# Computational affinity maturation of a minibinder against exosporium protein C

The target is exosporium protein C from Bacillus, possibly a single domain of it.

Target sequence: MGAAGPTGPTGPASPQTAIFFNNLFGSTTVYNPPTVPLNTEVTVVSVPNVSVTSGQNIKVDYALAIEAVNTANSNIIFEIRLYRGGTLVQTRIFNRSLAAAGTQRFPLASTIVDTVPATATVDYSVRVAVTTASNVTSAAAFNRDLNLIRFP

Starting minibinder sequence: DNLSYEDKKEIVDKAAEVYELLDKGKFDEEVIRLVNEMPQKGGSIELIILVLEDILRAYEEGKYKKKPPKEAIKFLRKKLEELEAQQ

The predicted pose of the binder on its target:
């Protein structure tokens, strides 16, 4: 269980770099038909209440593991989508095939600088959608880290 | 099926352990225990059948590094027949 990072520094003495983060242990199911079918966007980690100013650069780093539970000769394609509020900022697509049955965990990380278009308080979220599953009975996201550095 | 992620993982992980033991030419009480301990709740029987079929198909296709003992194959075929009768 991770905690959401603090909202900005207390009081306006001078502009300072701020860190916001959320780090979650355990898992969130991203594919398990029929309850979580293909093409279901599942939020796997978020950082709430990030105050941003138009033109500000936010360094966004995320890391997670996608675990697939598969029978022989499997294929899974999933997208990891980064959102600022309701706006899609980044999509990364992953394609994995395995000959052997079993449970495999794929570590993944990404970094981006997000230049904010409007002053707001927003959530940043990482969402996963499994778009193809052949011989994959379910999948989950583990060890989910979302870290933000807000620059003055 | 309405199986939890955890139940599906347990079935598949146990099947992978069985495959690894068979790939070493082993058939003992651990293989039998792994197969018998696969959760048989909700719609799990279909997944168990699928993973046992995969294990047997690997035998038919000659994919094992060491040939599993014939008694292991007989056990798995009997278990598969029993599970299929429950559907």
């Amino acid at each position: 269980m991770g905690a959401a990072g603090p909202t900005g520094p207390t009081g306006p003495a001078s502009p300072q770099t701020a860190i916001f983060f959320n780090n979650l242990f355990g898992s969130t199911t991203v594919y398990n038909p029929p309850t979580v079918p293909l093409n279901t966007e599942v939020t796997v980690v978020s950082v709430p209440n990030v105050s941003v100013t138009s033109g500000q650069n936010i360094k966004v780093d995320y890391a997670l593991a996608i675990e697939a539970v598969n029978t022989a000769n499997s294929n899974i394609i999933f997208e990891i989508r980064l959102y600022r509020g309701g706006t899609l900022v980044q999509t990364r697509i992953f394609n994995r095939s395995l000959a052997a049955a079993g449970t495999q965990r794929f570590p993944l990380a990404s970094t981006i600088v997000d230049t904010v278009p409007a002053t707001a308080t927003v959530d940043y979220s990482v969402r996963v959608a499994v778009t193809t599953a052949s011989n994959v009975t379910s999948a989950a996201a583990f060890n989910r880290d979302l870290n933000l550095i807000r620059f003055p | 099926d309405n199986l939890s992620y955890e139940d599906k993982k347990e079935i598949v992980d146990k099947a992978a352990e069985v495959y690894e033991l068979l790939d070493k030419g082993k058939f003992d009480e651990e293989v039998i225990r792994l197969v018998n301990e696969m959760p048989q709740k909700g719609g799990s029987i279909e997944l168990i059948i699928l993973v046992l079929e995969d294990i047997l198909r690997a035998y038919e296709e000659g994919k094992y590094k060491k040939k599993p003992p014939k008694e292991a194959i007989k056990f798995l075929r009997k278990k598969l027949e029993e599970l299929e009768a429950q559907q």

All structures and binding effects described here are computed, not measured, and experiments might show something different.

Variant 1. The first substitution, Asn2Glu, was made in the starting design, which served as the first reference. It was predicted to be tolerated, with binding about the same. Residue 2 lies in the loop leading into the binder's helix 1, where Asn2 made only slight contact with the target's Pro34. Glu2 was modelled hydrogen-bonding to the target's Asn32 and Thr35. A carboxylate can pair with such polar side chains, but the new bonds brought no predicted gain, perhaps because they lie at the margin of the interface. The reference kept Asn2.

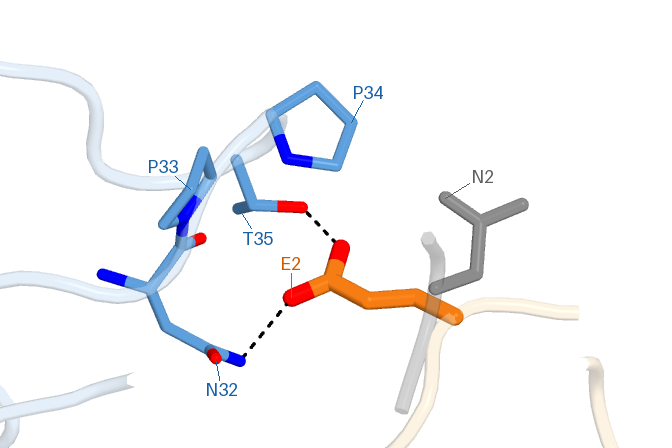
Close-up of Asn2Glu, with the old side chain in gray, the new one in orange and the target's Asn32, Pro33, Pro34 and Thr35 in blue. These views use one predicted model apiece and draw its polar contacts as dashes; the description keeps to bonds found in a majority of the models.

Variant 2. Asp13Asn + Ile45Glu changed one residue in helix 1 and one in helix 3 of the binder. The predicted effect of the pair was positive, and both substitutions were carried into the new reference. Asp13 had hydrogen-bonded to the target's Thr103, and Asn13 kept that bond without the negative charge. Residue 45 had no steady target contact before or after. Elsewhere, the binder's Lys8 gained a hydrogen bond from its side chain to the backbone of the target's Pro33, while Lys9 came close to the target's Arg105, a pairing of like charges. The Lys8 bond may have helped, but the contacts do not show which substitution mattered.

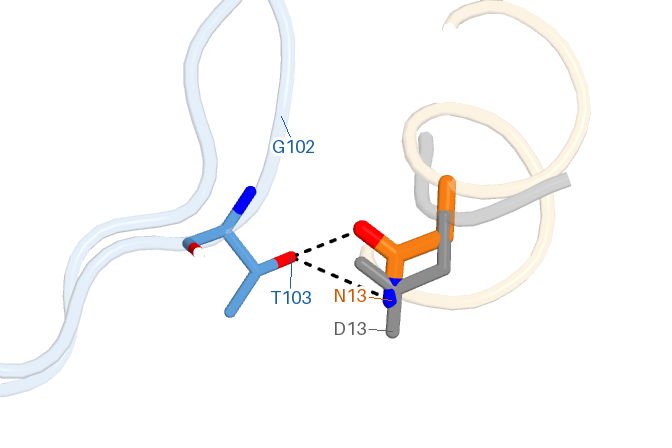
Close-up of Asp13Asn, one of the two substitutions in this variant, beside the target's Gly102 and Thr103.

Variant 3. Tyr5Phe + Leu47Phe altered two hydrophobic contact points, one in helix 1 and one in helix 3. Together they were computed to be strongly unfavorable, so the reference stayed as it was. In that reference, Tyr5 hydrogen-bonded to the target's Glu67 and lay against Val69, Ser138, Ala139, Ala140 and Phe142, while Leu47 lightly touched Thr71 and Thr137. The model gave no trustworthy placement for the variant, so its new contacts cannot be read. Phenylalanine lacks tyrosine's hydroxyl, which would cost the bond to Glu67, and Phe47 is bulkier than leucine. Either change could have contributed, and this variant cannot separate them.

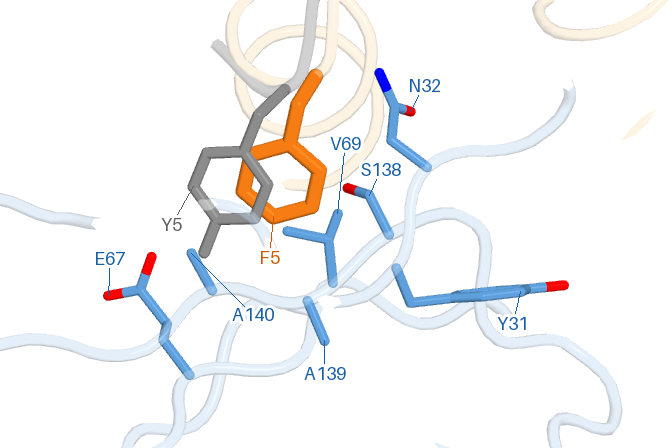
Close-up of Tyr5Phe, laid onto the earlier design's pose, near the target's Tyr31, Asn32, Glu67, Val69, Ser138, Ala139 and Ala140.

Variant 4. Val51Thr replaced a hydrophobic side chain in helix 3 with a polar one of similar size. It was predicted to be highly damaging, and Val51 was retained. In the reference, Val51 did no more than graze the target's Thr71. No reliable pose emerged for Thr51, so there is no dependable new contact to compare. So small a contact does not explain so large a predicted loss, and the cause remains open.

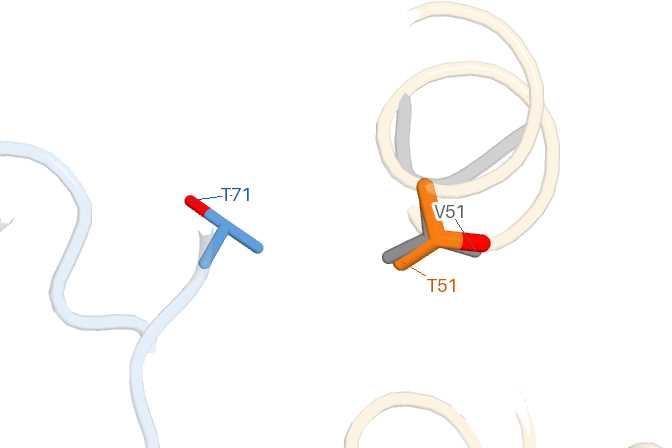
Close-up of Val51Thr, laid onto the earlier design's pose, near the target's Thr71.

Variant 5. Tyr5Gly + Asp54Glu removed a large side chain from helix 1 and lengthened an acidic one in helix 3. The combined predicted effect was strongly negative, and neither substitution was kept. Tyr5 still held its hydrogen bond to the target's Glu67 and its broad packing over Val69, Ser138, Ala139, Ala140 and Phe142. Asp54 made slight contact with Thr71 and Ala72. The variant's pose was too uncertain to show what replaced these contacts. Glycine has no side chain with which to fill tyrosine's place, a likely reason for at least part of the loss, though the share due to Glu54 is unknown.

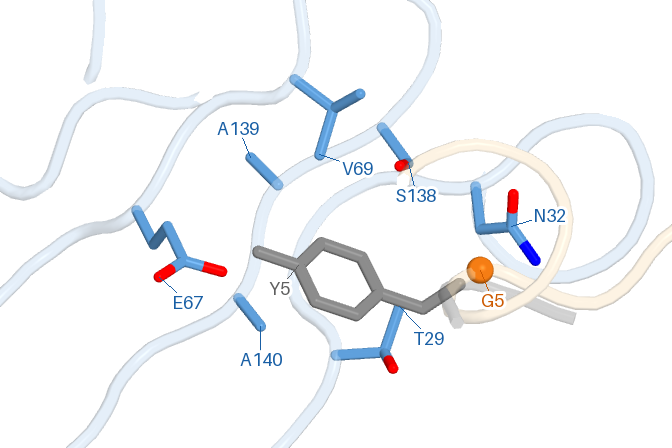
Close-up of Tyr5Gly, laid onto the earlier design's pose, near the target's Thr29, Asn32, Glu67, Val69, Ser138, Ala139 and Ala140.

Variant 6. Val12Thr made another exchange of similar size but different polarity, this time in helix 1. It was computed to be highly unfavorable, so the reference kept Val12. That valine packed against the target's Val69 and Gly102. With Thr12, the model could not place the complex with confidence. The likeliest reading is that a hydroxyl suits this spot beside the target's hydrophobic Val69 less well than valine's wholly nonpolar side chain.

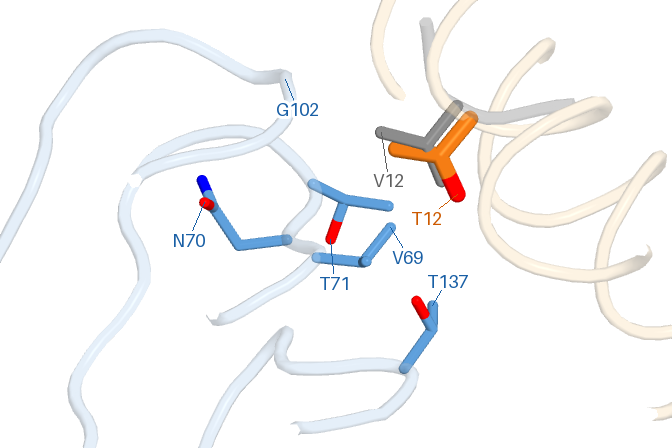
Close-up of Val12Thr with the target's Val69, Asn70, Thr71, Gly102 and Thr137.

Variant 7. Lys8Gly + Leu50Val shortened side chains in helix 1 and helix 3. As a pair they were predicted to be severely damaging, and both original residues stayed. Lys8 was well engaged in the reference: its side chain hydrogen-bonded to the side chain of the target's Asn32 and to the backbone of Pro33 and Thr137, and it also packed on Asn32 and Thr137. Leu50 packed on Thr71. The variant yielded no dependable pose. Glycine cannot supply any of lysine's side-chain bonds, which probably matters here, but the effect of the shorter Val50 was not isolated.

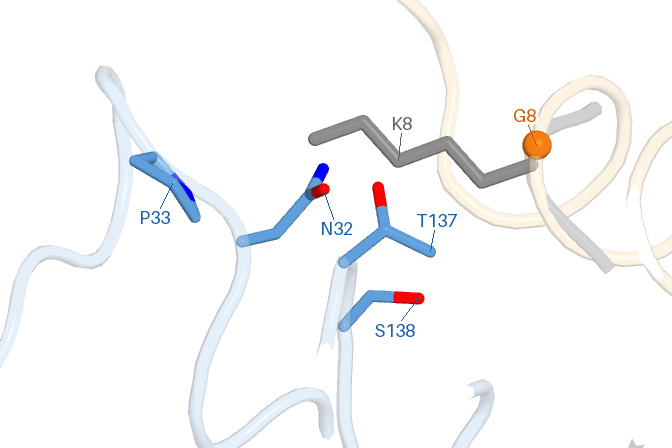
Close-up of Lys8Gly, laid onto the earlier design's pose, near the target's Asn32, Pro33, Thr137 and Ser138.

Variant 8. Leu50Lys put a long, positively charged side chain at the helix 3 position that packed on the target's Thr71. The predicted effect was strongly positive, and Lys50 became part of the new reference. Lys50 kept the packing on Thr71 and added a hydrogen bond to the target's Asn135. Nearby in the same helix, Leu47 now packed more firmly on Thr137. A plausible reason for the gain is that lysine offers both a hydrocarbon chain for packing and a polar end for Asn135, whereas leucine offers only the former.

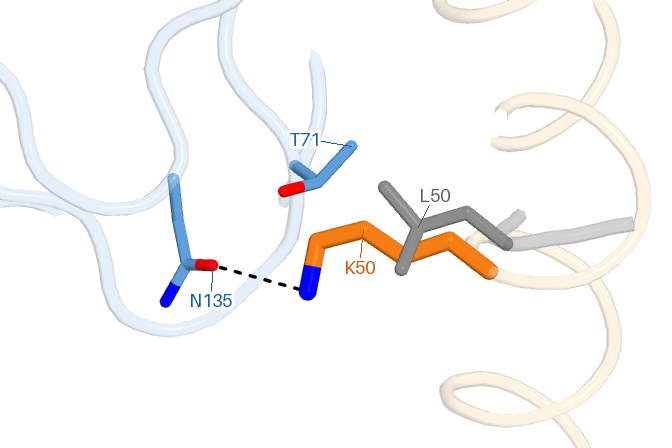
Close-up of Leu50Lys with the target's Thr71 and Asn135.

Variant 9. Lys8Leu tested a hydrophobic side chain at position 8 in helix 1, with no other change. It was predicted to be highly damaging, and the reference retained Lys8. The lysine still hydrogen-bonded to the target's Asn32 and to the backbone of Pro33 and Thr137, alongside its packing on Asn32 and Thr137. No confident placement was obtained for Leu8. Leucine can pack but cannot form hydrogen bonds through its side chain, so losing that polar network is the probable cost.

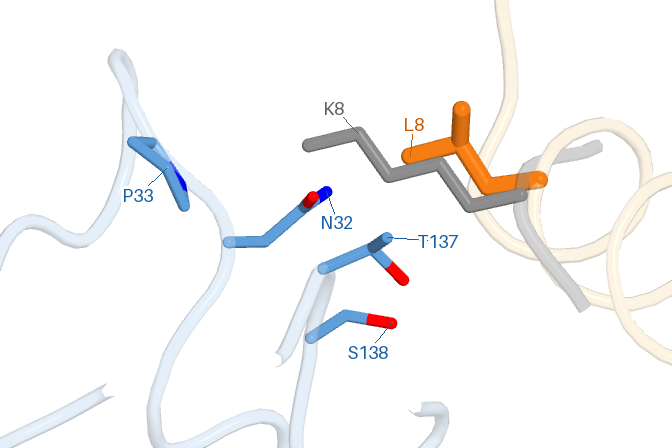
Close-up of Lys8Leu, laid onto the earlier design's pose, near the target's Asn32, Pro33, Thr137 and Ser138.

Variant 10. Lys8Tyr placed an aromatic residue at the same position. This too was computed to be strongly unfavorable, leaving Lys8 in the reference. The contacts at stake were the same: bonds to Asn32 and to the backbone of Pro33 and Thr137 on the target, plus packing. The model again failed to settle on a pose. Tyrosine does carry a hydroxyl, so polarity alone is not the whole requirement; its bulky, rigid ring is probably a poor substitute for lysine's slim, flexible, charged chain.

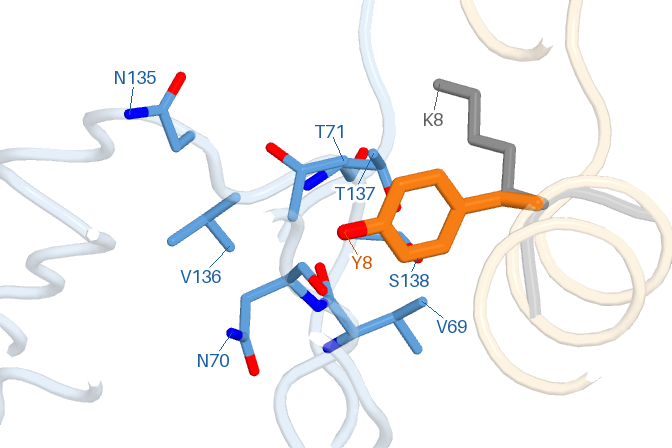
Close-up of Lys8Tyr, laid onto the earlier design's pose, near the target's Val69, Asn70, Thr71, Asn135, Val136, Thr137 and Ser138.

Variant 11. Asp1Ala + Tyr5Glu changed the binder's first residue, in a loop, and the aromatic residue in helix 1. The pair was predicted to be highly damaging and was not carried forward. Asp1 had only grazed the target's Pro33 and Pro34, and Ala1 had no steady contact. Tyr5 lost its bond to Glu67 and its packing on Val69, Ser138, Ala139 and Ala140; Glu5 hydrogen-bonded to Thr29 instead. Val12 gained packing on Ala101, while Lys8 lost its bond to the backbone of Pro33. A negative charge near the target's Glu67, in place of an aromatic ring, is a likely contributor, though Asp1Ala was not tested separately.

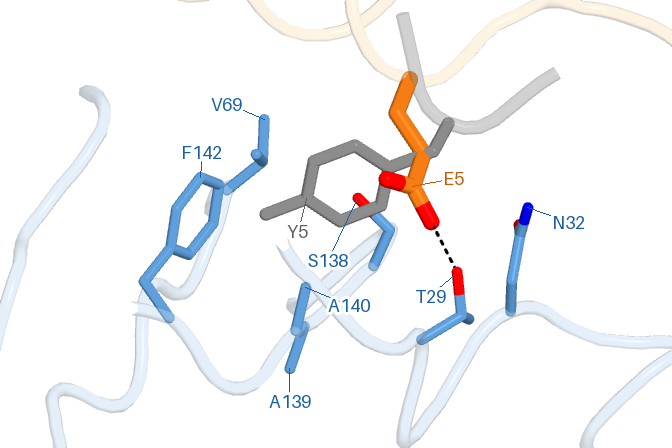
Close-up of Tyr5Glu with the target's Thr29, Asn32, Val69, Ser138, Ala139, Ala140 and Phe142.

Variant 12. Tyr5Phe, now made alone, removed just the hydroxyl from residue 5. Its predicted effect was negative, though less severe than that of the earlier pair containing it, which was built on a different reference. Tyr5 was retained. Phe5 lost the hydrogen bond to the target's Glu67 but still packed on Glu67, Val69, Ser138, Ala139, Ala140 and Phe142. With the ring's packing largely preserved, the missing hydrogen bond is the simplest explanation for the predicted loss.

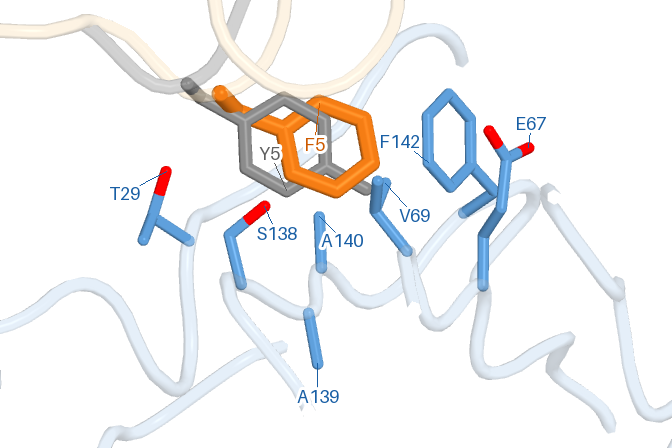
Close-up of Tyr5Phe with the target's Thr29, Glu67, Val69, Ser138, Ala139, Ala140 and Phe142.

Variant 13. Lys24Glu + Asp54Glu reversed a charge in helix 1 and lengthened the acidic side chain in helix 3. Together they were computed to be highly unfavorable, and the reference was unchanged. Lys24 had no steady contact with the target, whereas Asp54 packed on Ala72. The variant had no pose firm enough to interpret. Glu54 keeps the negative charge of aspartate but is longer, so a tight fit beside Ala72 may be part of the reason. The charge reversal at position 24 could also have contributed.

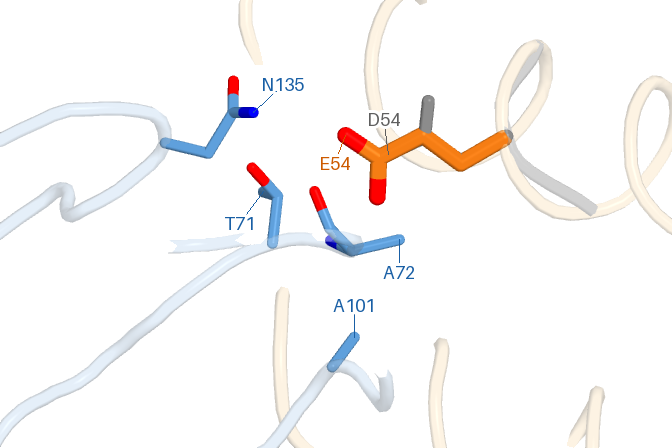
Close-up of Asp54Glu, laid onto the earlier design's pose, near the target's Thr71, Ala72, Ala101 and Asn135.

Variant 14. Glu46Lys swapped a negative charge for a positive one in helix 3. It was predicted to be advantageous, and Lys46 was carried into the new reference. Neither Glu46 nor Lys46 made steady contact with the target, and no other contact changed notably. The modelled interface therefore offers no direct explanation. A longer-range effect of charge is possible, but nothing here demonstrates it.

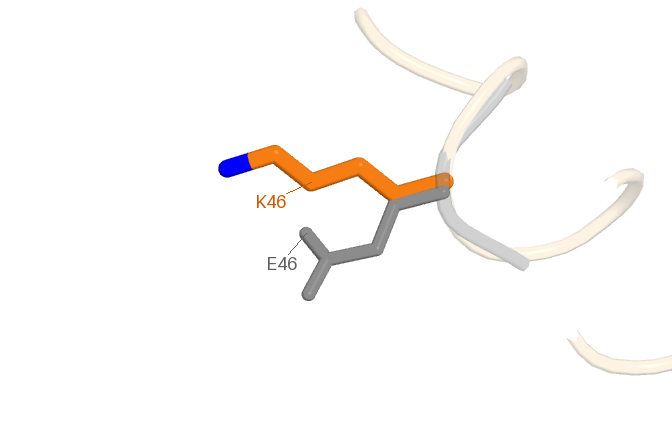
Close-up of Glu46Lys, with no target residue close enough to be drawn.

Variant 15. Asp54Trp introduced a large aromatic side chain in helix 3. The predicted effect was strongly negative, so Asp54 remained. Trp54 kept the packing on the target's Ala72 and added Ala101, and Val12 in helix 1 also gained packing on Ala101. More contact thus did not mean better predicted binding. Tryptophan's bulk may fit this site poorly despite the added touches.

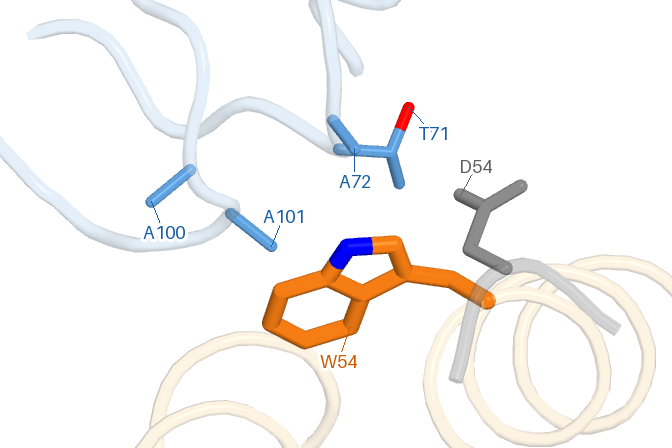
Close-up of Asp54Trp with the target's Thr71, Ala72, Ala100 and Ala101.

Variant 16. Gly25Ser + Asp54Arg altered a loop residue and reversed the charge at position 54 in helix 3. The pair was predicted to be severely damaging, and neither substitution was adopted. Gly25 had no steady target contact; Asp54 packed on Ala72. No trustworthy pose was found for the variant. Arginine is much larger than aspartate, so crowding is again a reasonable suspicion, but the contribution of Ser25 cannot be excluded.

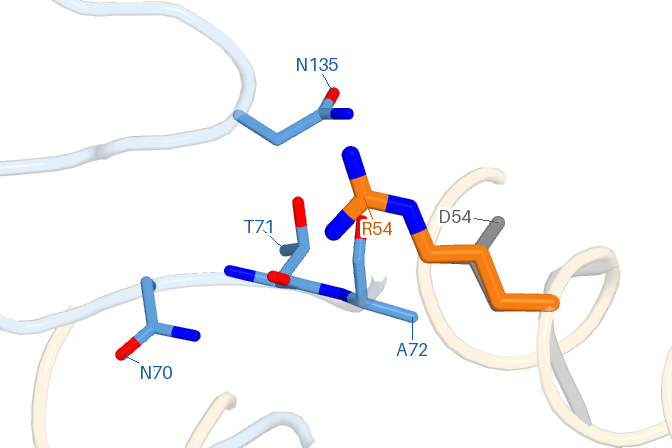
Close-up of Asp54Arg, laid onto the earlier design's pose, near the target's Asn70, Thr71, Ala72 and Asn135.

The overall best design was therefore the reference carrying Asp13Asn + Ile45Glu + Glu46Lys + Leu50Lys, with predicted binding far better than the starting design's.

Final minibinder sequence: DNLSYEDKKEIVNKAAEVYELLDKGKFDEEVIRLVNEMPQKGGSEKLIIKVLEDILRAYEEGKYKKKPPKEAIKFLRKKLEELEAQQ

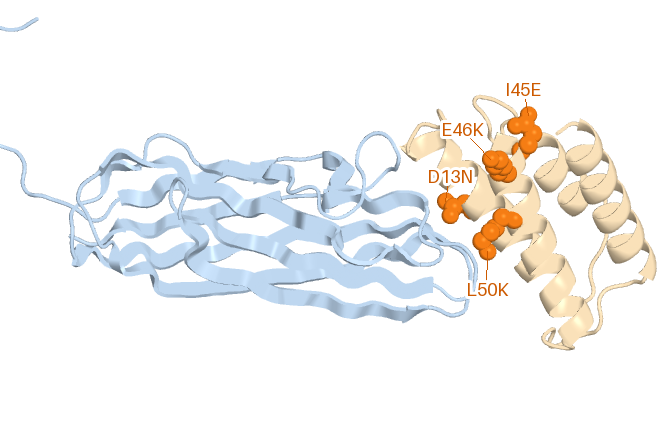
The whole final complex, with the target in pale blue, the binder in pale orange and the side chains that differ from the start as orange spheres.

What the predictions favor is a binder that combines hydrophobic packing with well-placed polar groups. In helix 1, position 5 calls for tyrosine: its ring covers the target's Val69, Ser138, Ala139 and Ala140, and its hydroxyl side serves Glu67. Phenylalanine alone was predicted to be worse, and the variants containing glycine or glutamate fared worse still, although each carried a second substitution. Position 8 favors lysine, which reaches Asn32, Pro33 and Thr137; leucine and tyrosine each failed alone in the predictions. Position 12 favors a nonpolar valine against Val69 and Gly102, rather than threonine.

Lys9 forms a modelled salt bridge with the target's Glu67 but also sits near the like-charged Arg105; it was never varied, so its value is untested. Asn13 keeps a hydrogen bond to Thr103, though its benefit was not separated from that of Glu45.

In helix 3, position 50 favors a long side chain with a polar end, as in lysine, to pack on Thr71 and reach Asn135. Leu47 packs on Thr137, but its replacement was tried only alongside a change at Tyr5. Position 54 appears to favor compact aspartate beside Ala72: tryptophan was predicted to be damaging by itself, while glutamate and arginine were tested only in pairs. Val51 is best left alone, although its slight contact does not explain why.

Lys46 is a reminder that a predicted gain can arise without direct contact, and Trp54 that extra contact can accompany a predicted loss. For this target, the predictions advise against trading away the hydrogen bonds of Tyr5 and Lys8, placing a polar group at position 12, or crowding position 54.